Biochemist: A glutamate on one of the target's helices takes hydrogen bonds from a stretch of our nanobody's CDR3. The target is a Txe/YoeB family addiction module toxin from Porphyromonas, and both chains are numbered sequentially, with no antibody scheme.

The target reads: MFQILFSQRAESDYDFITKNWSQASVRKVIKLLTEIEQDPRVGTGKPEQLKHYKDKEIWSRRIDKKNRLIYSIDNDEVLVILISMIGHYADK

The starting nanobody reads: QVQLQESGGGLVQAGGSLRLSCTTSGFNVYGRVMSWFRQAPGEEREFVGAIFWVIGLTDYADSVKGRFTISRDNAKNTFYLQMNSLKTEDTAVYYCAAGAFSLLRYRQRELYDYWGQGTQVTVSS

This is the structural model for those sequences.
Amino acid sequence: MFQILFSQRAESDYDFITKNWSQASVRKVIKLLTEIEQDPRVGTGKPEQLKHYKDKEIWSRRIDKKNRLIYSIDNDEVLVILISMIGHYADK
Amino acid sequence: QVQLQESGGGLVQAGGSLRLSCTTSGFNVYGRVMSWFRQAPGEEREFVGAIFWVIGLTDYADSVKGRFTISRDNAKNTFYLQMNSLKTEDTAVYYCAAGAFSLLRYRQRELYDYWGQGTQVTVSS
Repeated sequence: MFQILFSQRAESDYDFITKNWSQASVRKVIKLLTEIEQDPRVGTGKPEQLKHYKDKEIWSRRIDKKNRLIYSIDNDEVLVILISMIGHYADK
Repeated sequence: QVQLQESGGGLVQAGGSLRLSCTTSGFNVYGRVMSWFRQAPGEEREFVGAIFWVIGLTDYADSVKGRFTISRDNAKNTFYLQMNSLKTEDTAVYYCAAGAFSLLRYRQRELYDYWGQGTQVTVSS
């Protein structure tokens, strides 16, 4: 299982979500985090790799039409860093 | 330097109430799970309850559900264990602990990297 850490932006986004979004939406975010802890490449929200570096991968999961959970995977440390949750990180 | 410090332990009669505090410093609690464990003499350290700091989500061991409540005070970097309807079997050293964010493993003591020194709670009949 992977260790999960929050970036400063992800902490701010999560605080905003818990205070302003519906309970159903908050539960969906929690479900996505549970899936990522178990296997960050498999689960709901249409997991999609956005970038690949030698030691790190950047991934996206859909929360809703407007919002994506963006995170990095570090296989060497068995670590996921949550990057952001509000908006589209890599939109064209 | 990471520090966790429990306070508020003591002697209380069965049926009574007690509130424990855990003050934290030297790390960012925001993205962590914080918990209480307890250890009676001759037993292993057992999970009592946890709080996920950001969302206030809590969970408890079955033996304490409905009697114990965890809360937090962001301004003081402190979280609490309110213990009501205490029983003699609640007698133990109570520890606060900080672990990595885990929705799957928060009940496991091995998740927790940082521990307080413990505070004694004694419930007399």

Structural biologist: That glutamate is E37. The binder's CDR3 also lies against a target strand at Q3, I4 and F6, while CDR1 meets the target's E11 and CDR2 its Y14. All structures and outcomes here are computed, and none is measured.

Biochemist: If we change the binder's F to M at position 101, should we expect an improvement?

Structural biologist: No, expect a decline. F101, in CDR3, rests against the target's I4 and F6. The mutant cannot be placed reliably, but a flexible methionine may cover these hydrophobic residues less well than a flat ring.

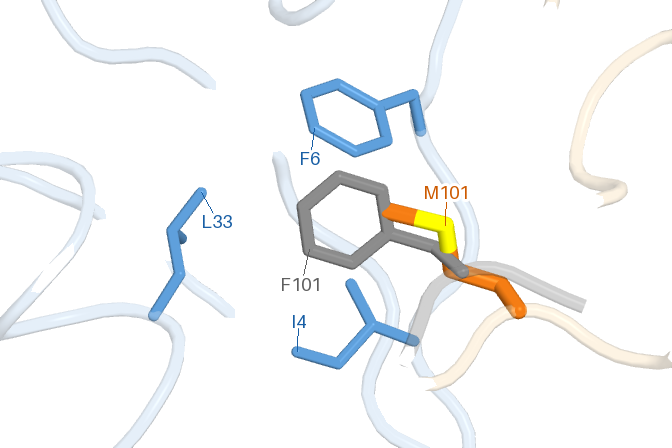
F to M at position 101, with the old side chain gray, the new one orange, and target residues I4, F6 and L33 blue. These views use one predicted model apiece and draw its polar contacts as dashes; some don't hold up in repeat predictions, and the text doesn't count them.

Biochemist: Does the nanobody bind better with L to H at position 103?

Structural biologist: No, predicted binding is worse. This CDR3 leucine contacts L33 and T34 on the target helix, and its backbone hydrogen-bonds to E37. The mutant's position is uncertain, though polar histidine plausibly suits that surface poorly.

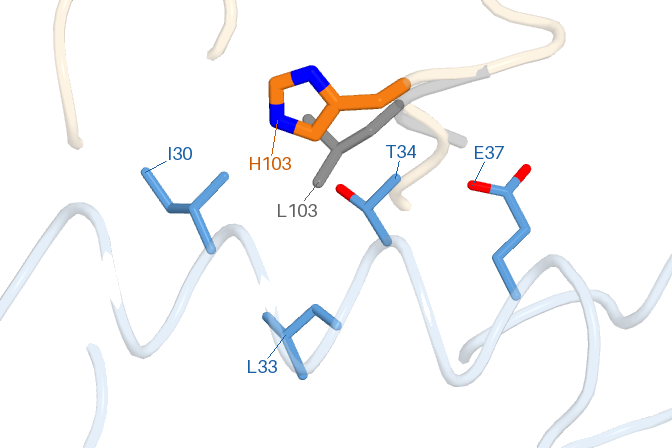
L to H at position 103, with target residues I30, L33, T34 and E37.

Biochemist: Were the binder to carry L to V at position 103, how would it fare?

Structural biologist: Likely worse than the working design, and with no dependable arrangement on the target. Valine is hydrophobic but shorter, so it may fall short of the target's L33 and T34.

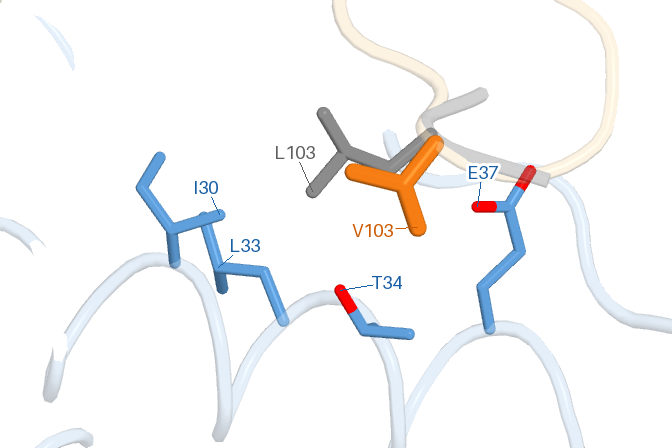
L to V at position 103, beside target residues L33, T34 and E37.

Biochemist: Should we expect a gain from L to I at position 103?

Structural biologist: No, expect a loss, again without a trustworthy complex. Isoleucine matches leucine in size but branches nearer the backbone. Together, these replacements suggest that the target helix favors leucine's particular shape.

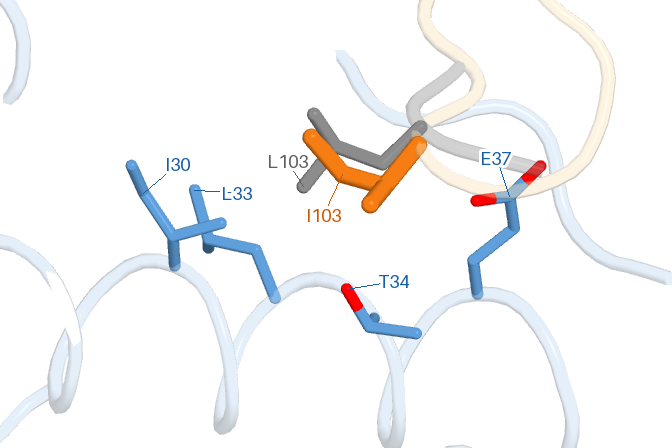
L to I at position 103, beside target residues L33, T34 and E37.

Biochemist: Is binding better with F to E at position 101?

Structural biologist: No, it is predicted to be far worse. The new contacts are unresolved, but glutamate removes the ring and would put a charge against the target's I4 and F6, where shedding water is probably costly.

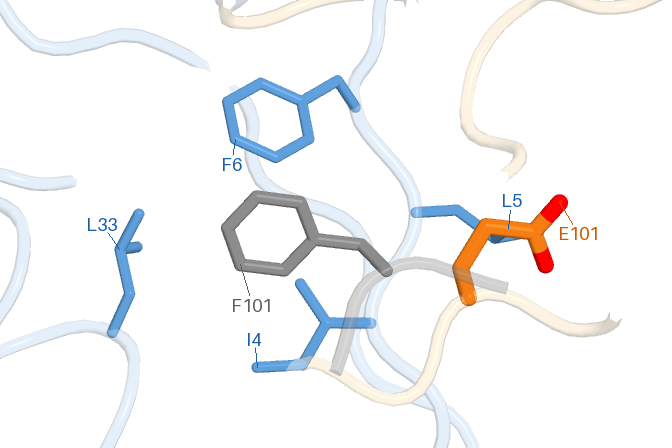
F to E at position 101, with target residues I4, L5, F6 and L33.

Biochemist: How would a mutant with L to Y at position 104 compare?

Structural biologist: Likely worse. L104, in CDR3, sits among the target's M1, T34, E37 and Q38, with its backbone hydrogen-bonded to E37. Tyrosine may be too bulky there, although the mutant's placement is too uncertain to tell.

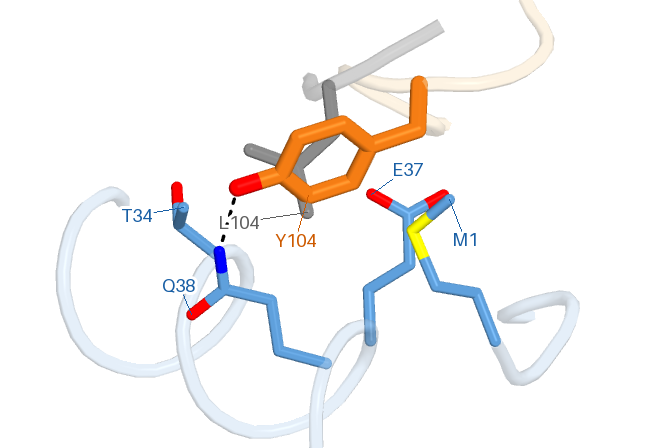
L to Y at position 104, among target residues M1, T34, E37 and Q38.

Biochemist: If we introduce I to F at position 55, should the binder improve?

Structural biologist: No, expect no meaningful difference. In CDR2, isoleucine touches the target's Y14, and phenylalanine reaches the target's I30 and L33 as well. The wider contact brings no evident benefit, so the starting sequence remains the working design.

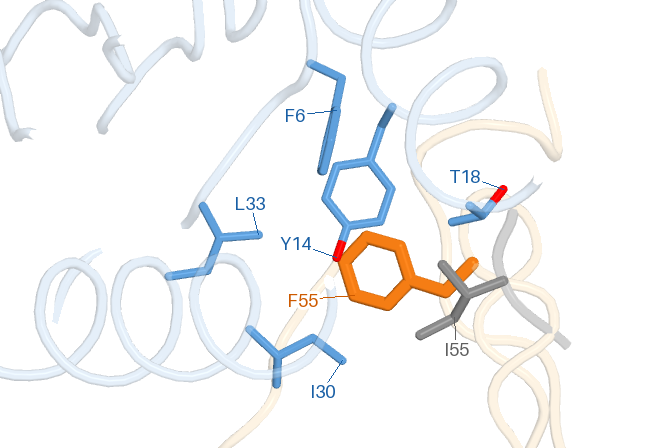
I to F at position 55, with target residues F6, Y14, I30 and L33.

Biochemist: Does it bind better with A to K at position 100?

Structural biologist: Yes, predicted binding is better, and K100 joins the working design. Alanine at this CDR3 position lies against the target's Q3, whereas lysine only grazes it, so the contacts don't explain the gain.

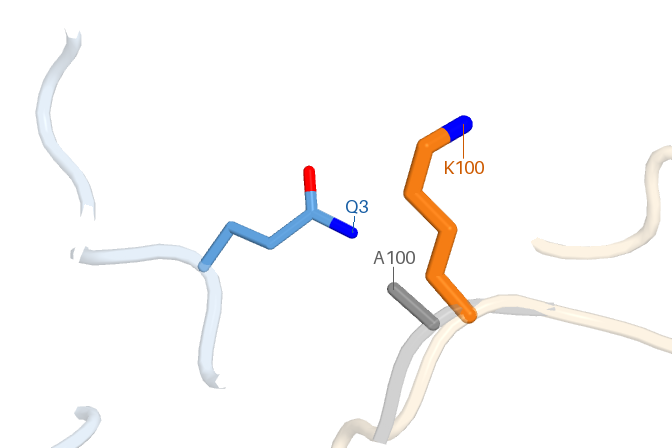
A to K at position 100, next to target residue Q3.

Biochemist: How would F to V at position 101 fare against that design?

Structural biologist: Likely far worse, with no reliable fit to inspect. Small, branched valine probably cannot span the target's I4 and F6 as phenylalanine does, so hydrophobicity alone seems insufficient.

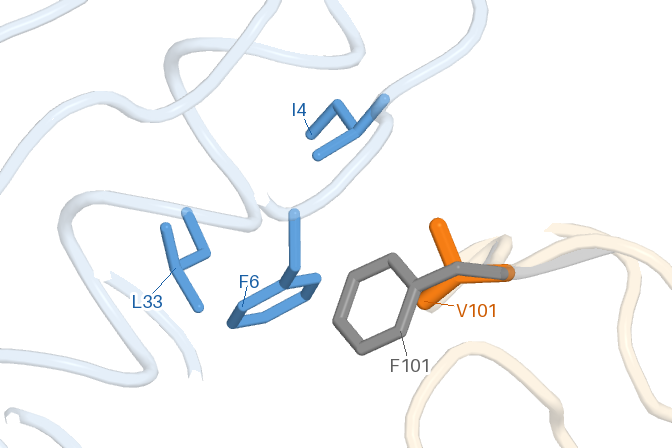
F to V at position 101, laid onto the earlier design's pose, with target residues I4, F6 and L33.

Biochemist: Should we expect S to G at position 102 to help?

Structural biologist: No, expect a large decline. This CDR3 serine hydrogen-bonds to the target's E37. Glycine removes the hydroxyl and may also loosen the loop, but without a dependable structure I can't separate those effects.

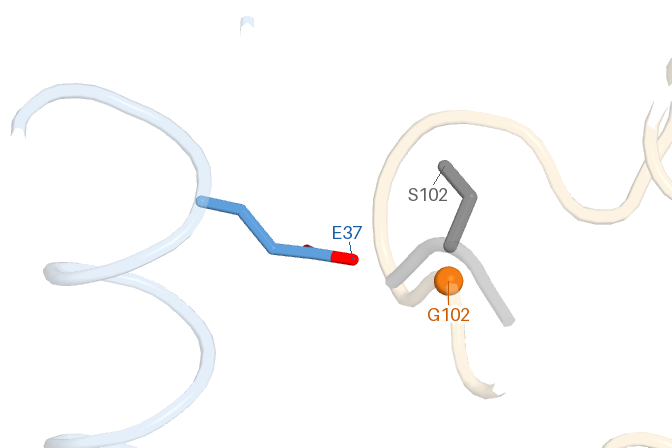
S to G at position 102, next to target residue E37.

Biochemist: With K100 in the binder, does I to F at position 55 improve binding?

Structural biologist: No, here it is modelled as worse. In the working design, I55 now contacts the target's F6 and Y14, with a backbone hydrogen bond to Y14. Phenylalanine still touches Y14 and adds the target's I30, but loses F6 and that bond. The binder's V54 also leaves the target's F6 and E11, while the binder's N28 gains a hydrogen bond to E11. A change that is neutral in one background can evidently cost something in another.

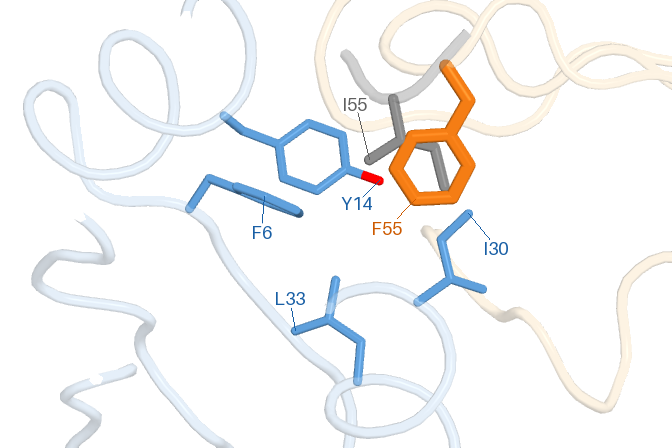
I to F at position 55, with target residues F6, Y14, I30 and L33.

Biochemist: Were it I to V at position 55, how would the binder do?

Structural biologist: Likely worse, so I55 stays. Valine touches the target's Y14 without the hydrogen bond, and both it and the binder's V54 lose the target's F6. The binder's R105 gains a salt bridge to the target's E37, apparently too little compensation. In this background both replacements give up F6, which may explain their declines.

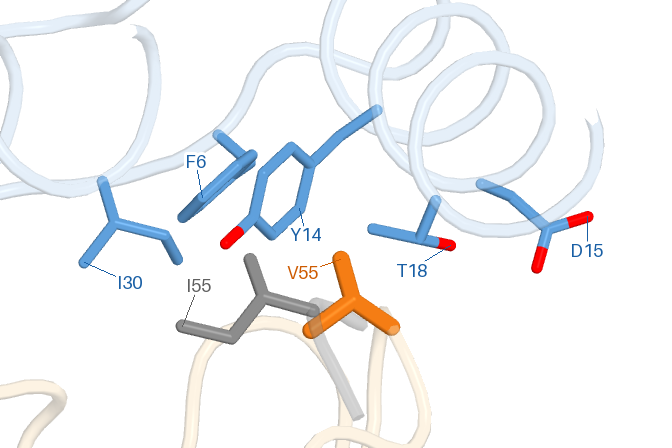
I to V at position 55, with target residues including F6, Y14 and I30.

Biochemist: If we change G to Q at position 31, should the binder improve?

Structural biologist: Yes, improvement is expected, and Q31 is carried forward. Glycine at this CDR1 position makes no lasting contact. Glutamine lies against the target's L5 and hydrogen-bonds to the backbone of F6, so its amide probably helps tie CDR1 to the strand.

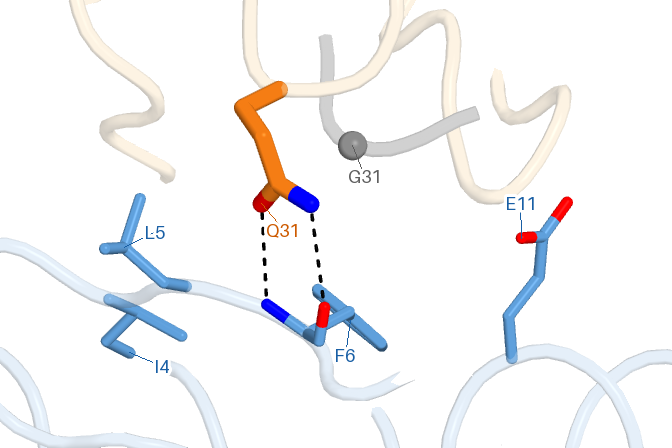
G to Q at position 31, with target residues I4, L5, F6 and E11.

Biochemist: Does the nanobody bind better with Y to W at position 30?

Structural biologist: Yes, it is predicted to, and the working design takes W30. Tyrosine here in CDR1 already touches and hydrogen-bonds to the target's E11. Tryptophan does both and extends to the target's S7 and Q8, while the binder's Q31 now also presses against the target's F6. The larger ring seems to add coverage while still offering a hydrogen bond donor.

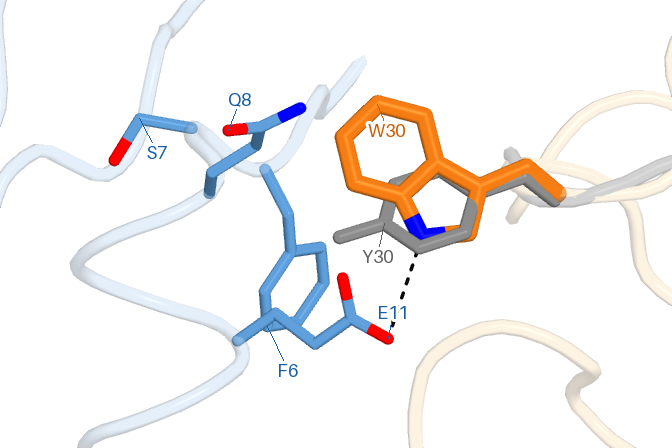
Y to W at position 30, with target residues F6, S7, Q8 and E11.

Biochemist: How would the binder fare with F to H at position 101?

Structural biologist: Likely far worse. Histidine keeps the target's F6 but loses I4. In CDR1, W30 loses the target's Q8, and Q31 its packing against the target's F6. As with the other replacements here, I infer that a large, nonpolar ring fits best.

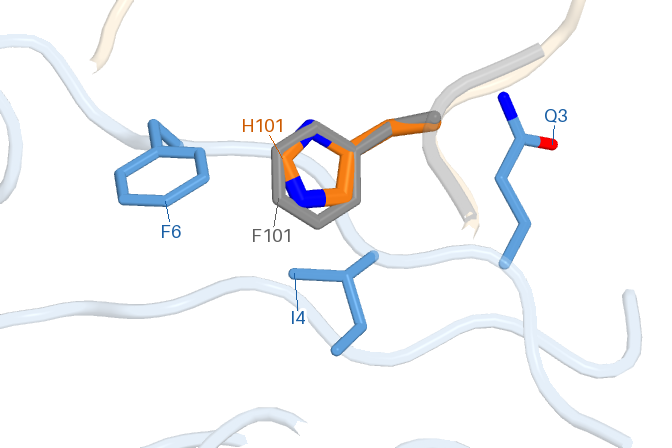
F to H at position 101, with target residues Q3, I4 and F6.

Biochemist: Should we expect an improvement from Q to F at position 31?

Structural biologist: No, expect a steep decline. Phenylalanine touches the target's F6 and E11, but gives up L5 and the hydrogen bond to the strand backbone. The binder's W30 loses the target's Q8 and its hydrogen bond to E11, and the binder's V54 shifts from the target's E11 to Y14. A ring cannot bond as the amide does, and it may displace its neighbors.

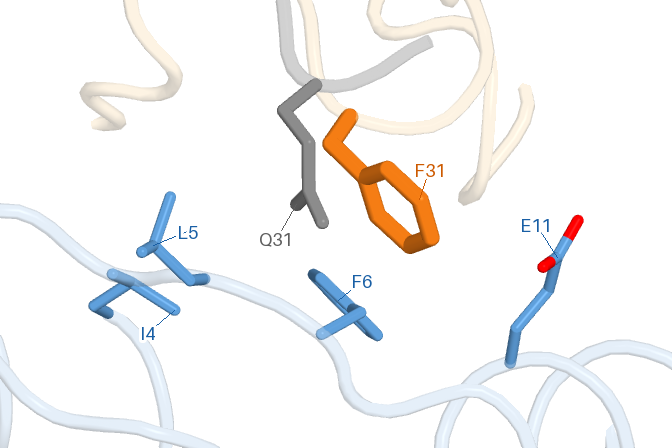
Q to F at position 31, with target residues I4, L5, F6 and E11.

Biochemist: Which design comes out best overall?

Structural biologist: The one combining A to K at position 100, G to Q at position 31 and Y to W at position 30. It is predicted to be far better than the start, and its interface is modelled with confidence.

Its sequence is: QVQLQESGGGLVQAGGSLRLSCTTSGFNVWQRVMSWFRQAPGEEREFVGAIFWVIGLTDYADSVKGRFTISRDNAKNTFYLQMNSLKTEDTAVYYCAAGKFSLLRYRQRELYDYWGQGTQVTVSS

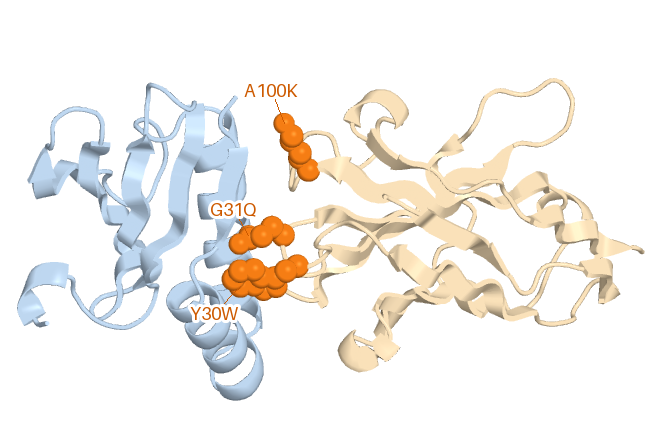
The whole final complex, with the target pale blue, the binder pale orange, and side chains that differ from the start as orange spheres.

Biochemist: So what does this target want from a binder?

Structural biologist: In CDR3, the predictions favor phenylalanine at 101 against the target's I4 and F6, then serine at 102 and leucines at 103 and 104. That stretch hydrogen-bonds to the target's E37 while the leucines cover its helix. Lysine is preferred to alanine at 100, for unclear reasons.

In CDR1, they favor tryptophan at 30, a broad ring that hydrogen-bonds to the target's E11, and glutamine at 31, an amide that reaches the strand backbone. In CDR2, they favor isoleucine at 55 against the target's F6 and Y14.

They argue against charged, polar or nonaromatic replacements at binder position 101, glycine at 102, reshaping either leucine, phenylalanine at 31, and changes at 55 that give up the target's F6 for contacts elsewhere.